# Mutational analysis of a nanobody designed against glyoxalase

The target was a glyoxalase with the sequence: MILETYVRVFVDPGVLDRTIDFYRSLLSGVVSLRFAYPQQELELAAVSSEKLSVLIIAGTAEKRVPFEATRLTIKVDNLETMIAALLNGSADQLEPIQTTPVGRKTRFRHADGTVVEYVDHVDPRSTVPQSS

The starting nanobody, numbered sequentially along its chain like the target, was: EVQLVESGGGLVQPGGSLTLSCAASGFTFRLFVMAWYRQAPGKKRELVAGISTRGGTKYADSVKGRFTISRDNAKNSVYLQMNSLRAEDTAVYYCAAIPDILNTPNEDLFYWGQGTLVTVSS

All structures and outcomes were computed, with each mutant judged by a score of its predicted interface and not by experiment.

1. The first mutation, G56->S, replaced a CDR2 glycine that only grazed target D123 and P124. The calculation disfavored it, and the starting design was retained. The serine lay against target V122 and hydrogen-bonded to D123, but the nanobody shifted and its L31 and P99 lost contact with target S32 and L33. The local gains may have cost a better overall placement.

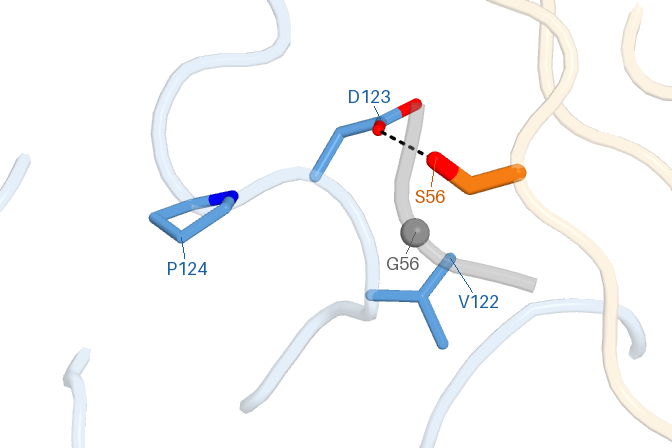
G56->S is shown with target V122, D123 and P124, with the old side chain in gray, the new one in orange and the target residues in blue. Throughout, dashed lines are the polar contacts of just the one model drawn; some don't hold up in repeat predictions, and the text doesn't count them.

2. L102->Y altered a CDR3 leucine that nestled against target F35, Y37 and L44. The result was a large predicted loss, so leucine stayed. The mutant could not be placed reliably on the target, and it is only an inference that this hydrophobic site lacked room for a larger, hydroxyl-bearing ring.

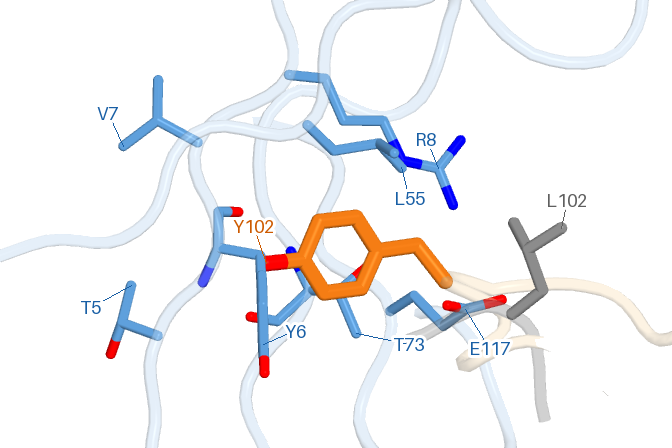
L102->Y is superimposed on the earlier design's pose, with target residues including Y6, R8 and L55.

3. P99->F exchanged a CDR3 proline resting on target L33 and F35. It was strongly disfavored by the calculation and discarded. No dependable binding geometry emerged, but the compact, rigid proline may have been needed to shape the loop.

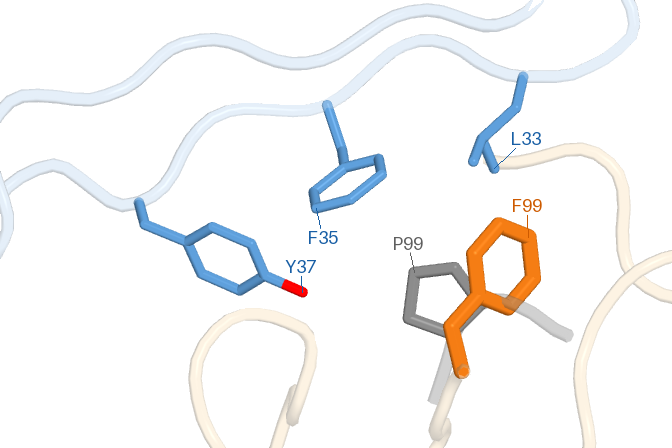
P99->F is overlaid on the earlier design's pose beside target L33, F35 and Y37.

4. N103->Q lengthened a CDR3 amide that touched and hydrogen-bonded to target T100 and H121. The modelled interface improved, making this mutant the best design so far. Glutamine lay against target T100 and V102, while binder D100 settled against target H121 and was no longer close to the like-charged target E4. The extra methylene probably let the loop sit more comfortably.

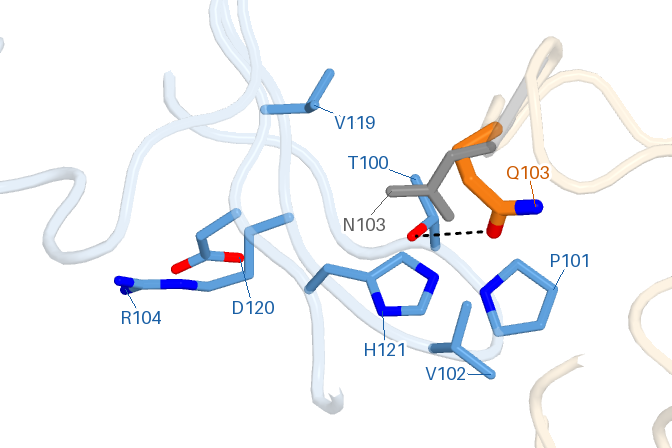
N103->Q is shown among target residues including T100, V102 and H121.

5. P105->S + D108->N changed two CDR3 residues, a proline in contact with target Q98 and K105 and an aspartate that brushed target Q40. The pair gave a predicted gain and was carried forward. Serine hydrogen-bonded to target Q98, asparagine remained at the fringe of Q40, and binder V33 gained contact with target P101. Neither mutation was tested alone, so the gain could not be assigned to either.

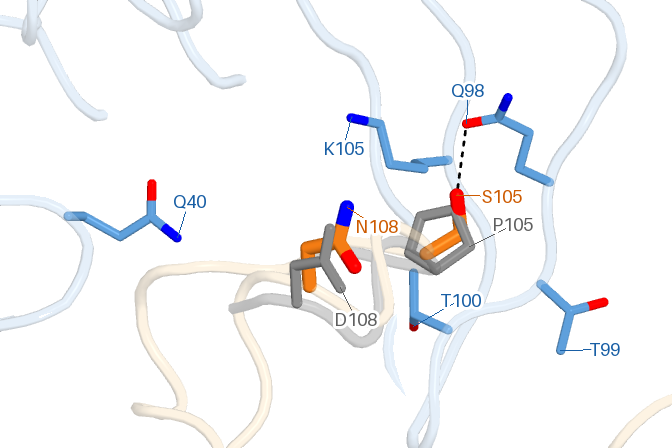
P105->S + D108->N is shown with target Q40, Q98, T99, T100 and K105.

6. D100->E extended the CDR3 aspartate that hydrogen-bonded to target H121. Predicted binding was essentially unchanged, and aspartate was kept. Glutamate preserved the bond but came near the negative charge of target D123. Either acid appeared able to serve as the histidine's partner.

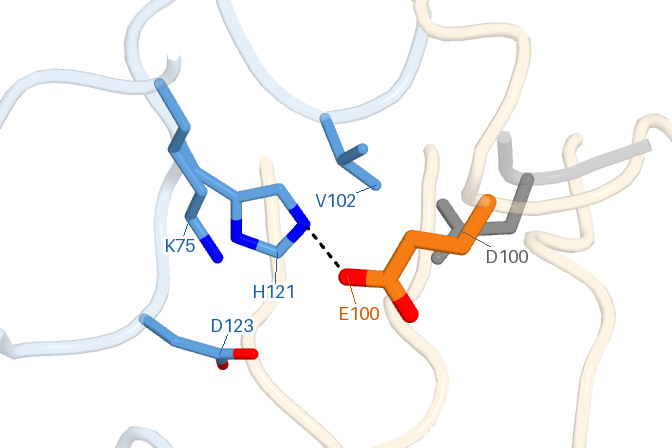
D100->E appears with target K75, V102, H121 and D123.

7. R54->Y replaced a CDR2 arginine lying against target D123. This mutant was far inferior by the score and was dropped. Tyrosine hydrogen-bonded to target E4, but binder S52 lost its bond to target D123, and binder V33 and A35 parted from target P101. The long, flexible, positive arginine may have suited this acidic neighborhood better than a stiff ring.

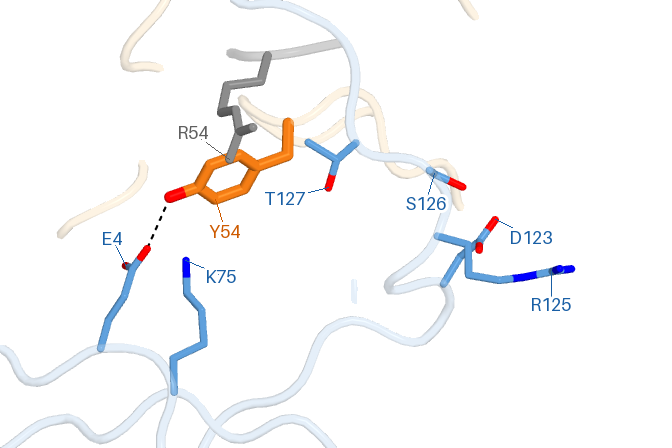
R54->Y is drawn with target residues including E4, K75, D123 and R125.

8. G50->R put arginine in place of a CDR2 glycine that scarcely reached target P101 and V102. The mutation was predicted to diminish binding severely, and glycine remained. The model found no reliable arrangement of the complex. Plausibly, the large charged side chain filled space needed by those two target residues.

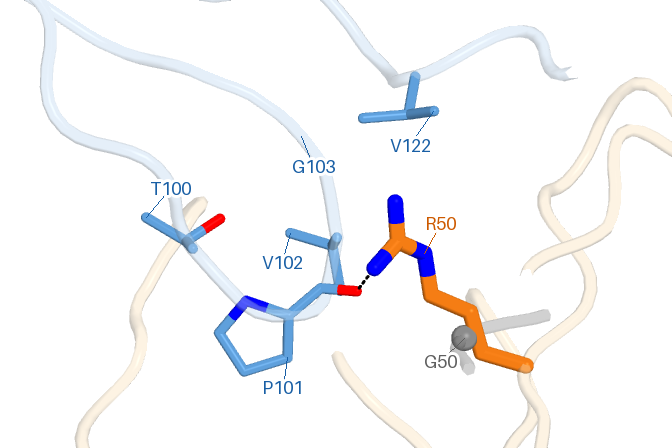
G50->R is shown with target T100, P101, V102, G103 and V122.

9. Y111->F removed the hydroxyl from a CDR3 tyrosine that contacted target F35 and Y37 and hydrogen-bonded to the backbone of target A36. The modelled interface deteriorated, so tyrosine was retained. Phenylalanine kept both aromatic contacts but lacked the bond, and several contacts elsewhere were rearranged. The hydroxyl probably helped to position this end of the loop.

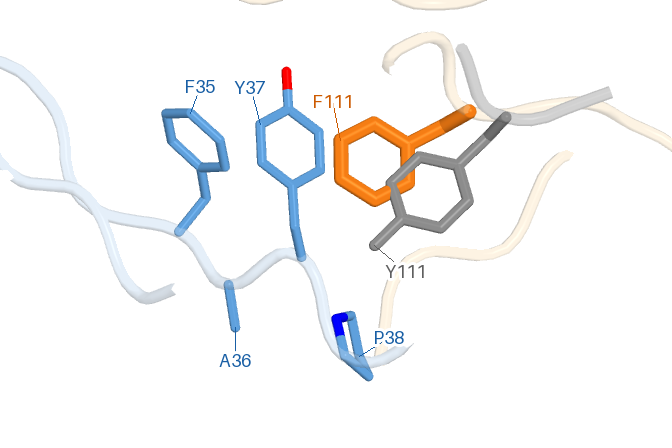
Y111->F appears beside target F35, A36, Y37 and P38.

10. L31->Y enlarged a CDR1 leucine that leaned on target L33. The calculation favored this mutant, which became the best design so far. Tyrosine kept that contact and also reached target F35 and P129, and binder L102 gained contact with target F67. Broader coverage of nonpolar surface likely outweighed the losses, which included the bond from binder Y111 to target A36.

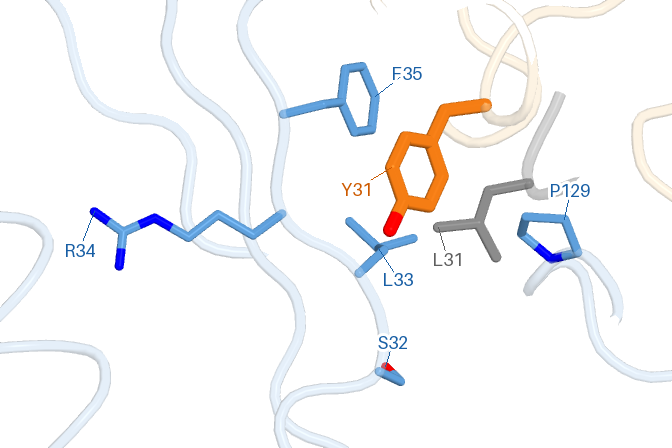
L31->Y is shown with target S32, L33, R34, F35 and P129.

11. R54->N shortened the CDR2 arginine, which now lay along target V128 and Q130 and hydrogen-bonded to the V128 backbone, close to the like-charged target R125. A large predicted loss followed, and arginine stayed. Asparagine touched target P124 instead, and binder D100 lost its bond to target H121. Together with the tyrosine result, this suggested that the position depended on arginine's reach and flexibility.

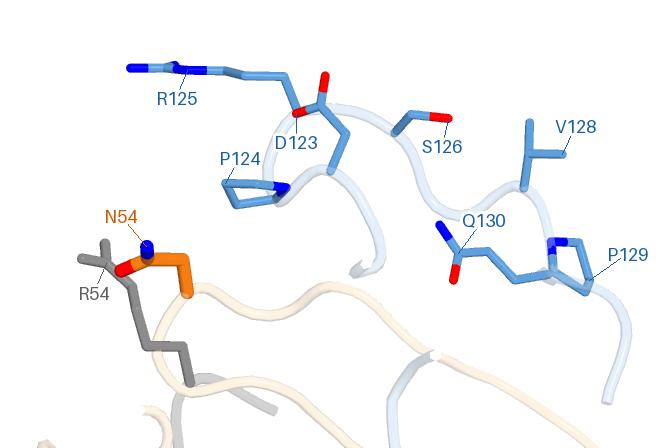
R54->N is drawn with target residues including P124, R125, V128 and Q130.

12. I101->L substituted an isomer for the CDR3 isoleucine seated on target Y6 and L55. The modelled interface deteriorated sharply, and the mutation was not kept. Leucine touched both residues and target L33 as well, while binder Q103 lost its bond to the backbone of target V102. These contacts did not readily explain so large an effect, although isoleucine's branching near the backbone may have steadied the loop.

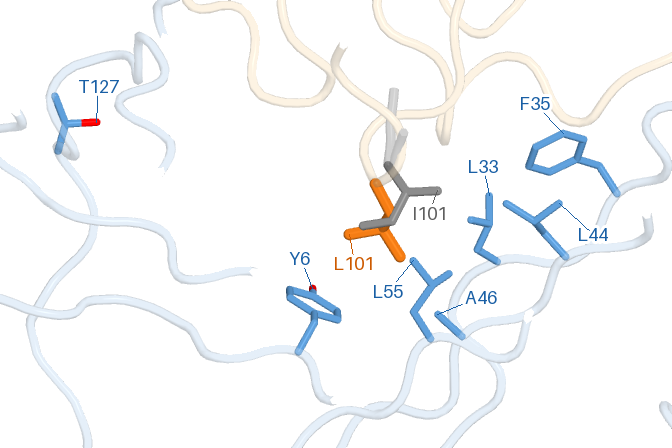
I101->L is shown among target residues including Y6, L33 and L55.

13. P99->A trimmed the CDR3 proline, which by then rested on target F35 and Y37. By the score, the mutant was far inferior to the best design so far, and it was set aside. Alanine met target L33 in a shifted complex, where binder Y31 left target L33 and F35 and binder D100 traded target H121 for a salt bridge with target K75. Since both a larger and a smaller replacement fared badly, proline's backbone constraint probably mattered more than size alone.

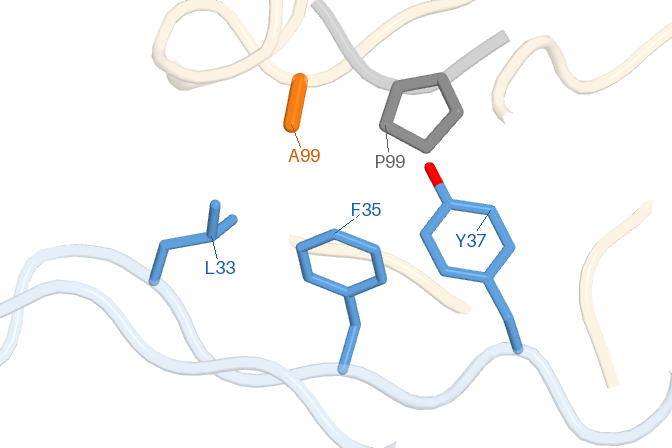
P99->A appears with target L33, F35 and Y37.

14. T57->W introduced a bulky ring at a CDR2 threonine in only marginal contact with target V122. The calculation strongly disfavored it, leaving threonine in place. Tryptophan made no better contact, binder R54 approached the like-charged target K75, and binder Q103 and Y111 lost interactions with target V102 and Q39, respectively. The harm thus seemed indirect, perhaps arising from a disturbed CDR2.

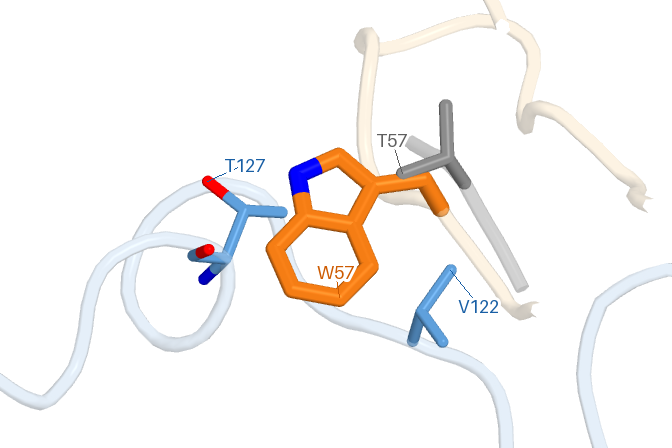
T57->W is shown with target V122 and T127.

15. S105->G removed the CDR3 serine side chain that touched and hydrogen-bonded to target Q98. There was no clear predicted gain or loss, and serine was retained. Glycine only skimmed target Q98, T99 and T100, which suggested that the serine's hydrogen bond contributed little.

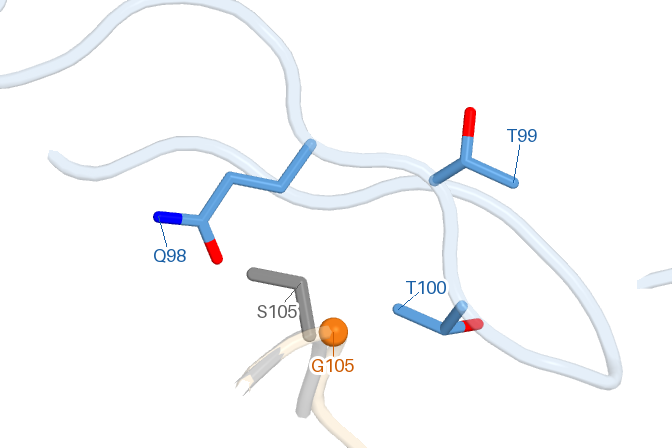
S105->G is drawn beside target Q98, T99 and T100.

16. D100->S replaced the CDR3 aspartate bonded to target H121 with a small neutral residue. It was predicted to diminish binding and was not adopted. Serine made no consistent contact with the target, and binder Y31 and L102 lost contact with target F35 and F67, respectively. Given that glutamate had been tolerated, the position probably needed a hydrogen-bond acceptor long enough to reach the histidine.

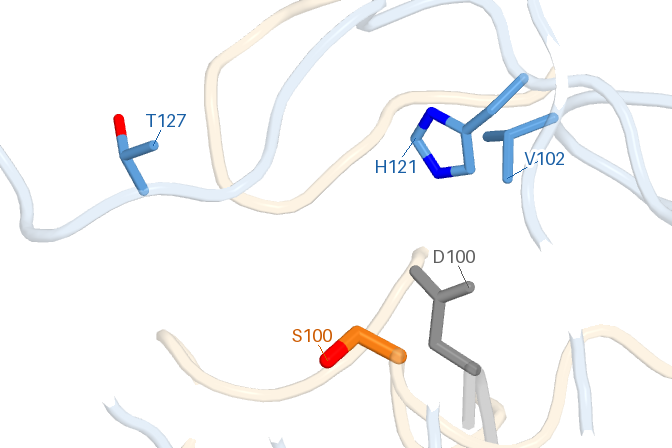
D100->S appears with target V102, H121 and T127.

The best design overall carried L31->Y + N103->Q + P105->S + D108->N. It was far superior to the starting nanobody by the score, and its interface was predicted with confidence. Its sequence was: EVQLVESGGGLVQPGGSLTLSCAASGFTFRYFVMAWYRQAPGKKRELVAGISTRGGTKYADSVKGRFTISRDNAKNSVYLQMNSLRAEDTAVYYCAAIPDILQTSNENLFYWGQGTLVTVSS

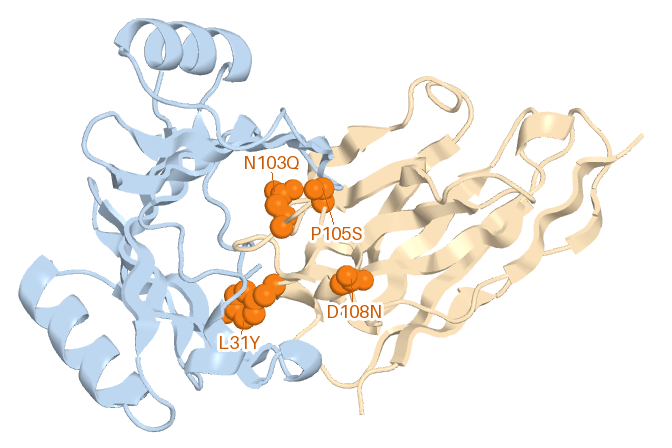
The whole final complex is shown with the target in pale blue, the binder in pale orange and the side chains that differ from the start as orange spheres.

The predictions favored a binder that covered the target's hydrophobic strand residues with closely matched side chains. In the nanobody, these were proline at 99 against target F35 and Y37, isoleucine at 101 against target Y6 and L55, leucine at 102 against target Y37 and L44, and tyrosine at 31 spanning target L33 and F35 and the loop residue P129. A second patch, target P101 and V102, was surrounded by binder V33, A35, L47, S52, K58 and F110, with glycine at 50 apparently leaving room for it.

Among the binder's polar positions, the calculation favored an acid at 100 for target H121, glutamine at 103 for target T100 and H121, arginine at 54 for the target's C-terminal tail, and tyrosine over phenylalanine at 111. Position 105 accepted serine or glycine. The predictions argued against bulky replacements at 50, 57 and 102, against giving up P99 or R54, and even against altering the branching at 101. A new local contact was no guarantee of a predicted gain when established contacts were lost elsewhere.